The site on NADPH-dependent FMN reductase posed a mixed chemical problem. Nonpolar side chains lay among lysines and arginines on a helical surface, next to a loop with exposed backbone groups. A binder covering such a surface has to compensate for the water it strips from polar atoms.

Target sequence: MKISIIAGSNRKGASSTQVAKVLARTIQEQGHEVIFIDLYEKPMPLYSPDLSYANDVNVSDMKKAVLSSQAIVLATPEYHGSVSGVLKNALDFMNKDHFSLKPVLAVSSSGGDVGVSSLQQIQAIVRNLHGINCPEWLSVGGAQRNVFEQPQLDPEHEMSKRIMRVLGTFLALADQLSSKSCAHS

Starting sequence of the 68-residue minibinder: SELERRLADIRRRYENDEFEAAVLALQDLLEDYGWEGQGDGPEARRVRAVIDRALDFYVEYELRRLAQ

All structures and binding outcomes were computational estimates, and none was measured. The binder met the target through its second and third helices. In each round, a script introduced mutations into the best binder so far, called the template, and the variant was compared with that template.

## Round 1

In the Gln27Glu+Leu30Val variant, the binder's predicted hold on the target was far weaker. On helix 2, Glu27 still lay against target Pro135 but lost the hydrogen bond to its backbone, as expected when an amide donor becomes a carboxylate. The shorter Val30 kept target Glu136 and Thr169 but no longer reached Pro135. Either loss could have mattered.

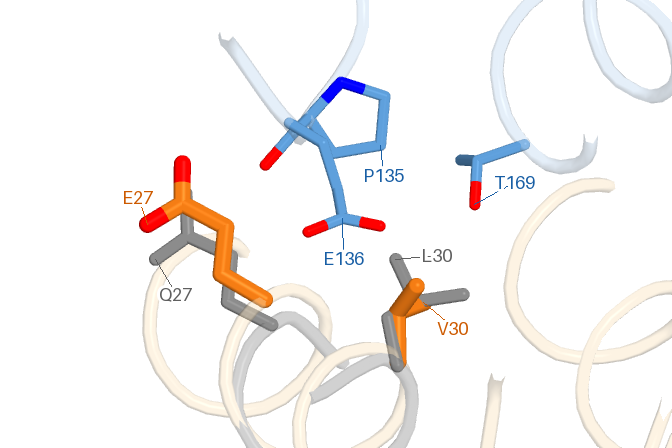
Gln27Glu+Leu30Val beside target Pro135, Glu136 and Thr169, with old side chains gray, new ones orange and target residues blue. These views use one predicted model apiece and draw its polar contacts as dashes; the text counts only contacts that most of the models share.

## Round 2

There was reason to expect that Leu55Gln+Leu66Tyr made binding much weaker. On helix 3, Leu55 had skimmed a largely nonpolar patch, whereas Gln55 hydrogen-bonded to target Gln176. Tyr66 kept target His130 but exchanged Ile132 for packing and a backbone hydrogen bond at Gly131. Binder Asp56 also lost its bond to Gln176. The new polar contacts apparently did not repay these losses.

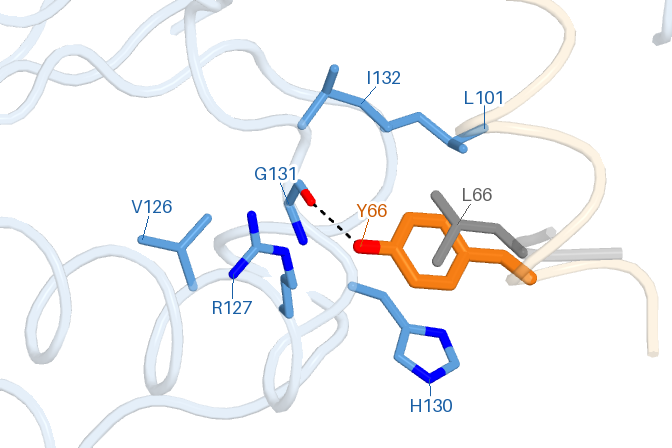
Leu66Tyr with target Arg127, His130, Gly131 and Ile132.

## Round 3

The computed effect of Trp35Tyr+Glu60Trp was strongly unfavorable for binding. Trp35 on helix 2 had rested on target Lys161 and Met164, but the binder shifted and Tyr35 met Gly168 and Ala172. On helix 3, Trp60 only grazed target Lys180, with which Glu60 had formed a salt bridge. Neither mutation could be singled out as the cause.

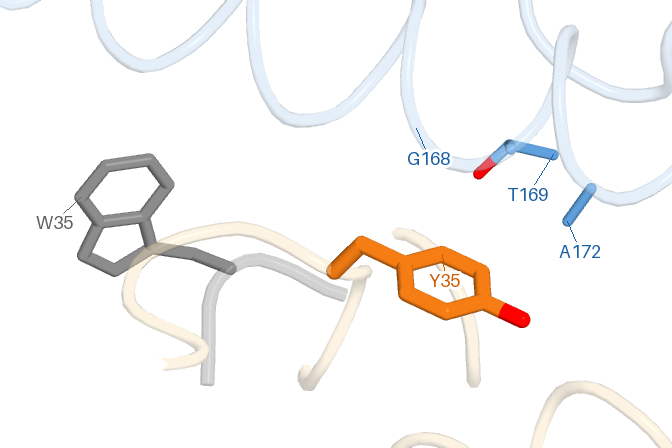
Trp35Tyr near target Gly168, Thr169 and Ala172, with the old binder superimposed on the new pose.

## Round 4

The Glu31Lys+Trp35Leu variant was predicted to bind better and was kept as the template. Both positions lay on helix 2. Lys31, like the glutamate before it, only brushed target Glu136 and Arg165, while Leu35 retained target Lys161 and gave up Met164. Elsewhere, binder Gln38 gained a hydrogen bond to the Met164 backbone, and binder Arg65 settled against target Arg127. The smaller leucine may have made room for Gln38, although the charge reversal could also have contributed.

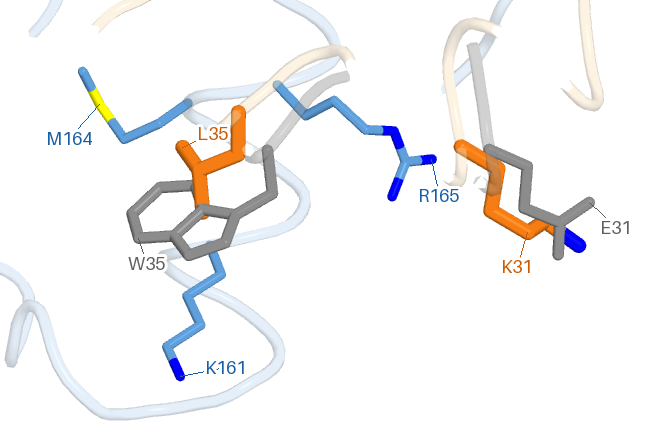
Glu31Lys+Trp35Leu with target Lys161, Met164 and Arg165.

## Round 5

With Gln27Trp+Val59Ala, the modelled hold on the target was far weaker, and the binder could not be placed reliably. In the template, Gln27 bonded to the backbone of target Pro135, and Val59 on helix 3 lay against target Leu177 and Lys180. A bulky indole probably disrupted the former contact, while alanine offered less surface for the latter.

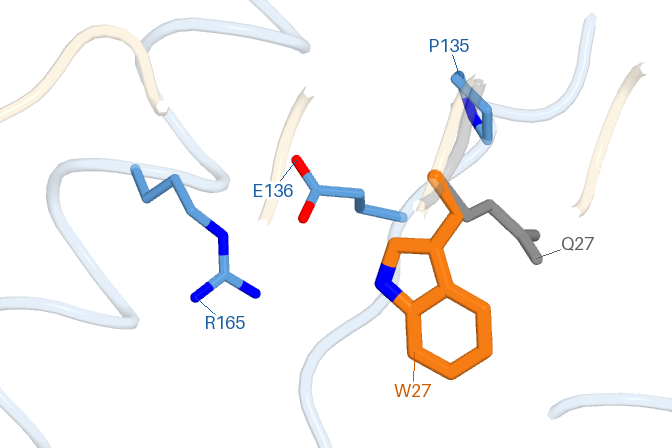
Gln27Trp superimposed on the template pose, near target Pro135, Glu136 and Arg165.

## Round 6

There was reason to expect stronger binding from Val47Ala+Asp56Ser, and both helix 3 mutations were carried into the template. Position 47 made no consistent target contact before or after. Ser56 preserved the backbone hydrogen bond to target Gln176 but lacked the aspartate's salt bridge to Lys180. That bridge thus appeared dispensable, although the contacts did not explain the gain.

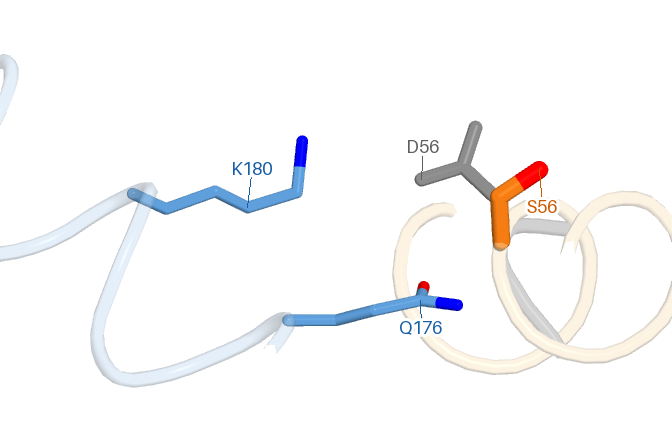
Asp56Ser with target Gln176 and Lys180.

## Round 7

For Gln38Glu+Glu62Arg, the predicted effect on binding was highly unfavorable. No dependable pose emerged, so only the old contacts offered clues. Glutamate could not donate the hydrogen bond that Gln38, on helix 2, had made to the backbone of target Met164. On helix 3, Arg62 reversed the charge of a side chain that had lain against target Ile132.

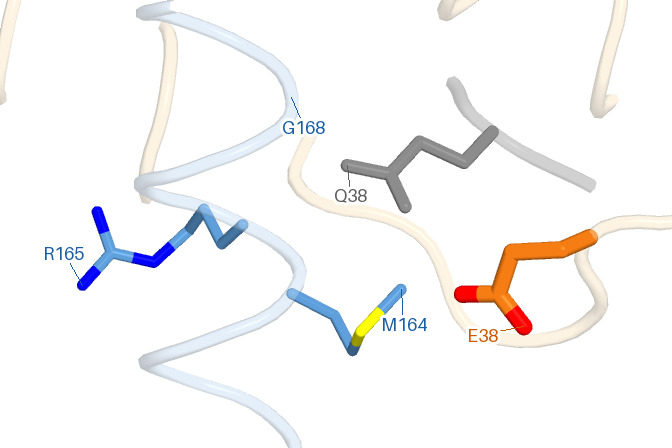
Gln38Glu overlaid on the template pose, beside target Met164, Arg165 and Gly168.

## Round 8

The Lys31Pro+Tyr58Trp variant was dropped, with much poorer computed binding. On helix 3, Trp58 reproduced the tyrosine's hydrogen bond to the target Asn133 backbone and its packing against Pro135 and Leu173. Pro31 pressed more closely on target Arg165. Despite gains elsewhere, binder Leu30 lost target Thr169 and binder Gln38 lost its backbone partner. Proline lacks an amide hydrogen and may have distorted helix 2, though its effect was not isolated.

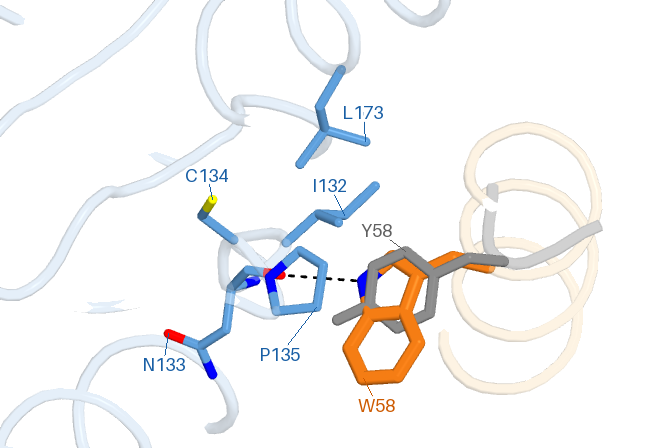
Tyr58Trp with target Asn133, Pro135 and Leu173.

## Round 9

In the Leu26Met+Arg65Gly variant, the binder's expected hold was much weaker. Met26 on helix 2 covered target Pro135 as leucine had, and Gly65 lost what was by then a marginal contact with target Arg127. The bond from binder Gln38 to target Met164 also disappeared. The local changes were modest for so large a decline, and glycine may additionally have destabilized the end of helix 3.

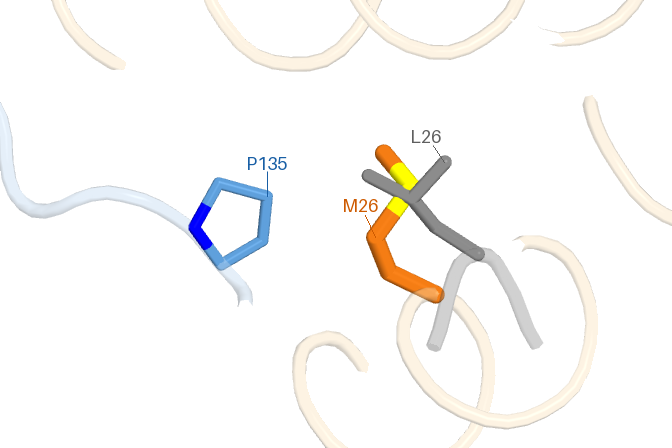
Leu26Met beside target Pro135.

## Round 10

Leu55Gln+Tyr58Met was expected to weaken binding greatly, and the position of the binder became uncertain. Methionine lacked the ring that had lain against target Pro135 and Leu173, as well as the hydroxyl suited to the Asn133 backbone. Gln55 again put a polar group beside a mostly nonpolar patch and may have added to the cost.

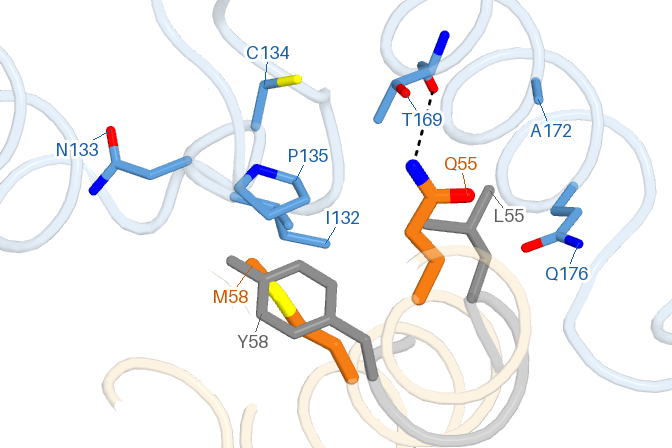
Leu55Gln+Tyr58Met with target Asn133, Pro135, Ala172 and Gln176.

## Round 11

The modelled effect of Asp52Leu+Ser56Ala on binding was strongly unfavorable, with no trustworthy arrangement of the complex. Both helix 3 residues had bonded to target Gln176 through backbone atoms, which the mutations retained, so the contacts gave no direct explanation. The polar side chains may have helped maintain the local structure or its solvation.

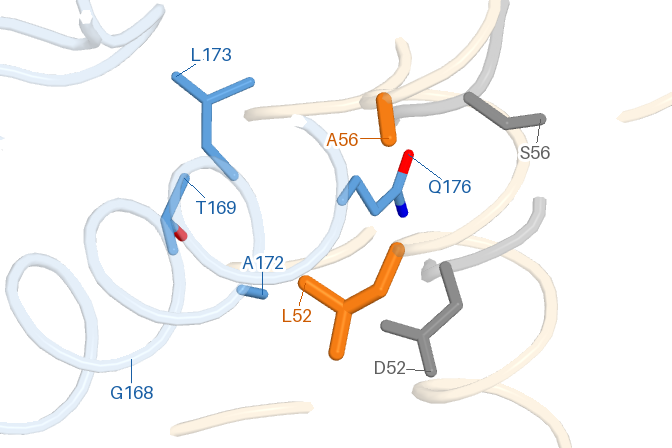
Asp52Leu+Ser56Ala placed on the template pose, near target Thr169, Ala172 and Gln176.

## Round 12

The Tyr58Ser+Glu62Tyr variant was predicted to bind far worse and was discarded. Its binding mode was unresolved. Serine kept a hydroxyl but was probably too short to reach the target Asn133 backbone or cover Pro135 and Leu173. A new ring at position 62, where glutamate had contacted target Ile132, did not rescue the variant.

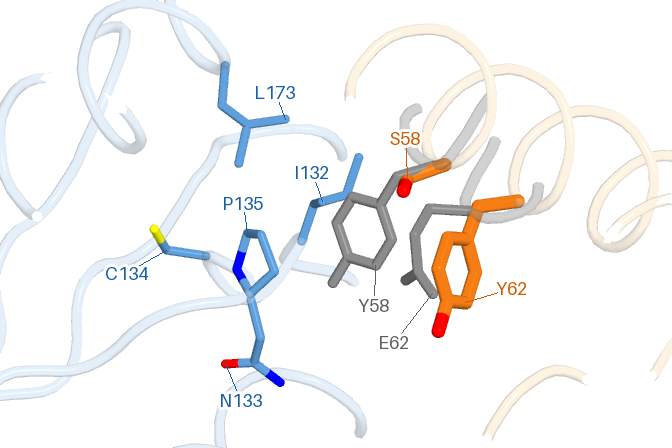
Tyr58Ser+Glu62Tyr superimposed on the template pose, with target Ile132, Asn133, Pro135 and Leu173.

## Round 13

In the Gln38Val+Leu63Ile variant, the predicted hold on the target was weaker. Val38 had no side-chain donor for the backbone of target Met164 and scarcely reached that residue. On helix 3, Ile63 kept target Lys180 but lost Leu177, suggesting that side-chain shape mattered as well as hydrophobicity. A regained contact between binder Leu30 and target Pro135 did not compensate.

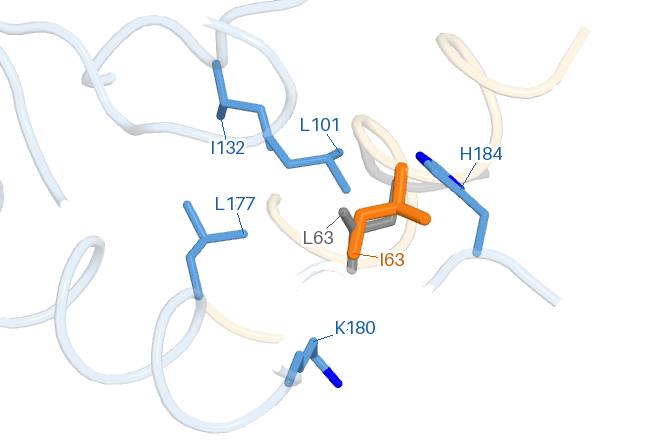
Leu63Ile with target Leu101, Ile132, Leu177 and Lys180.

## Round 14

There was reason to expect that Leu30Tyr+Val59Ile made binding far weaker. Tyr30 kept the leucine's contacts with target Glu136 and Thr169, and Ile59 added target Leu173 and Gln176 to Leu177 and Lys180. No lost contact accounted for the result, although the larger side chains may have crowded the interface.

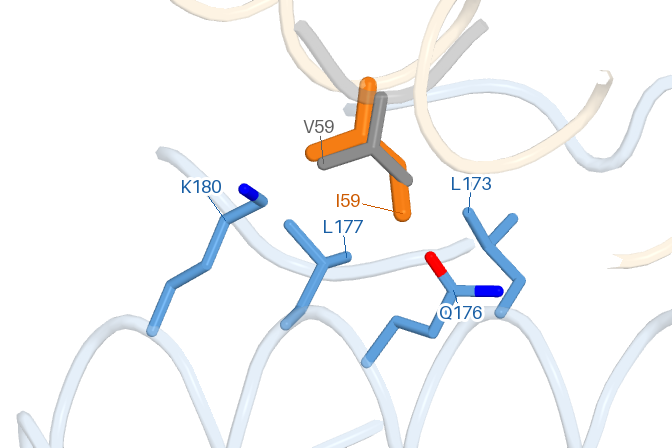
Val59Ile among target Leu173, Gln176, Leu177 and Lys180.

## Round 15

Leu55Glu+Leu63Lys had a very unfavorable computed effect on binding and yielded no credible pose. Leu55 had lightly touched target Pro135, Thr169, Ala172, Leu173 and Gln176, and Leu63 had rested on target Leu177 and Lys180. Burying charges there would probably be costly, and Lys63 might also have been repelled by Lys180.

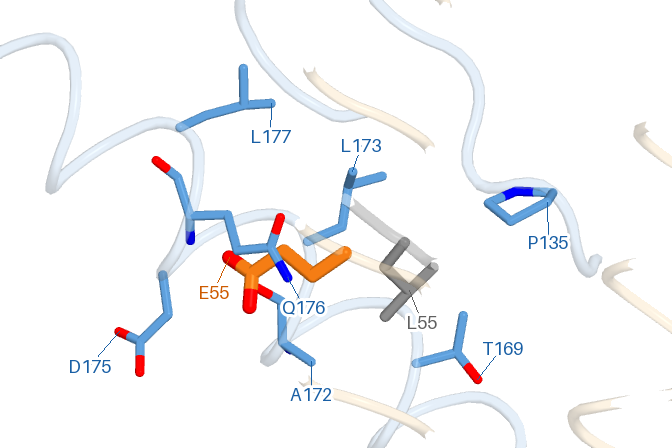
Leu55Glu overlaid on the template pose, near target Pro135, Ala172, Leu173 and Gln176.

## Round 16

The Leu30Gln+Gly34Ala variant was set aside, its modelled binding being far worse. Gln30 gained a hydrogen bond to target Thr169 but stopped packing against Glu136. Ala34, also on helix 2, made firmer contact with target Arg165 than glycine had, and binder Leu55 closed on target Ala172. However, binder Gln38 lost its bond to target Met164, perhaps because the end of the helix was displaced.

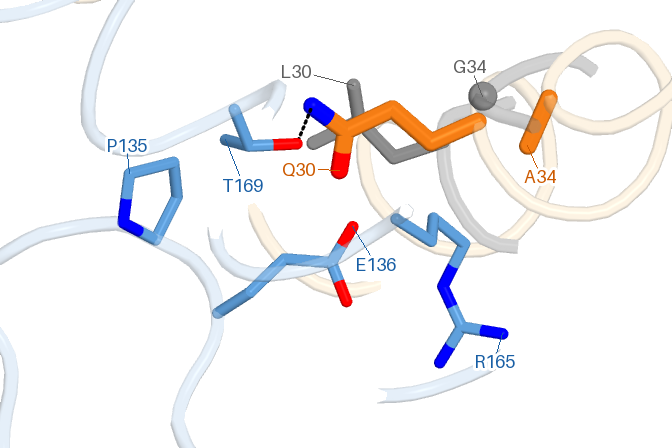
Leu30Gln+Gly34Ala with target Pro135, Glu136, Arg165 and Thr169.

## Round 17

With Gln38Glu+Glu62Asp, the binder's predicted hold was far weaker, and its placement was unreliable. Glu38 again removed the donor for the target Met164 backbone, while Asp62 kept its charge but had less reach toward target Ile132. The parallel with round 7 pointed toward Gln38Glu, but position 62 changed both times and might itself have tolerated neither replacement.

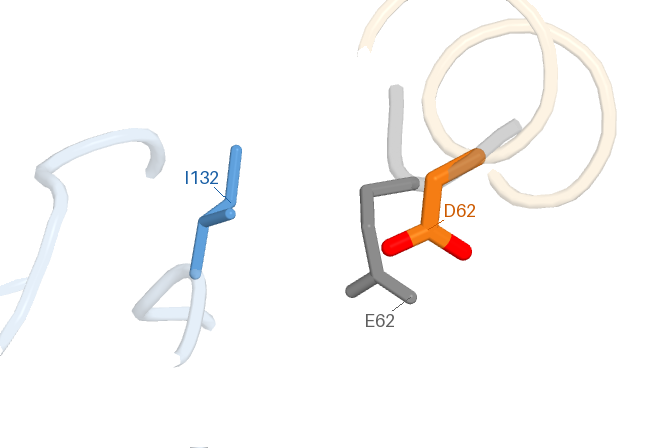
Glu62Asp placed on the template pose, beside target Ile132.

## The resulting design

The best design was the template from round 6, carrying Glu31Lys+Trp35Leu+Val47Ala+Asp56Ser. It was predicted to bind far better than the starting design, and its interface was modelled with confidence.

Final sequence: SELERRLADIRRRYENDEFEAAVLALQDLLKDYGLEGQGDGPEARRARAVIDRALSFYVEYELRRLAQ

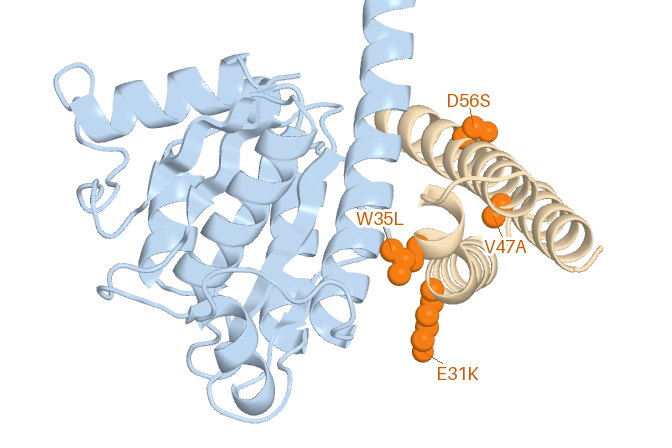
The whole final complex, with the target pale blue, the binder pale orange and side chains that differ from the start as orange spheres.

Because mutations came in pairs, preferences at individual positions remained inferences. The predictions favored binder side chains able to donate hydrogen bonds to the target backbone: Gln27 to Pro135, Gln38 to Met164, and Tyr58 to Asn133, with the tyrosine ring also covering target Pro135 and Leu173.

Around these bonds, they favored aliphatic residues of moderate size. On helix 2, Leu26 met target Pro135, Leu30 met Glu136 and Thr169, and Leu35 met Lys161. On helix 3, Val59 and Leu63 lay against target Leu177 and Lys180, and Leu66 against His130 and Ile132. The favored binder also kept Leu55 nonpolar, Glu62 beside target Ile132, and the small polar Asp52 and Ser56 near target Gln176.

The predictions argued against replacing the backbone-binding glutamines with acids, removing the ring at binder position 58, putting polar or charged groups at 30, 55 or 63, enlarging 30 and 59 together, or introducing proline or glycine into the helices. Added contacts alone did not ensure better predicted binding, and both improvements came with the hydrogen bonds to the target backbone intact.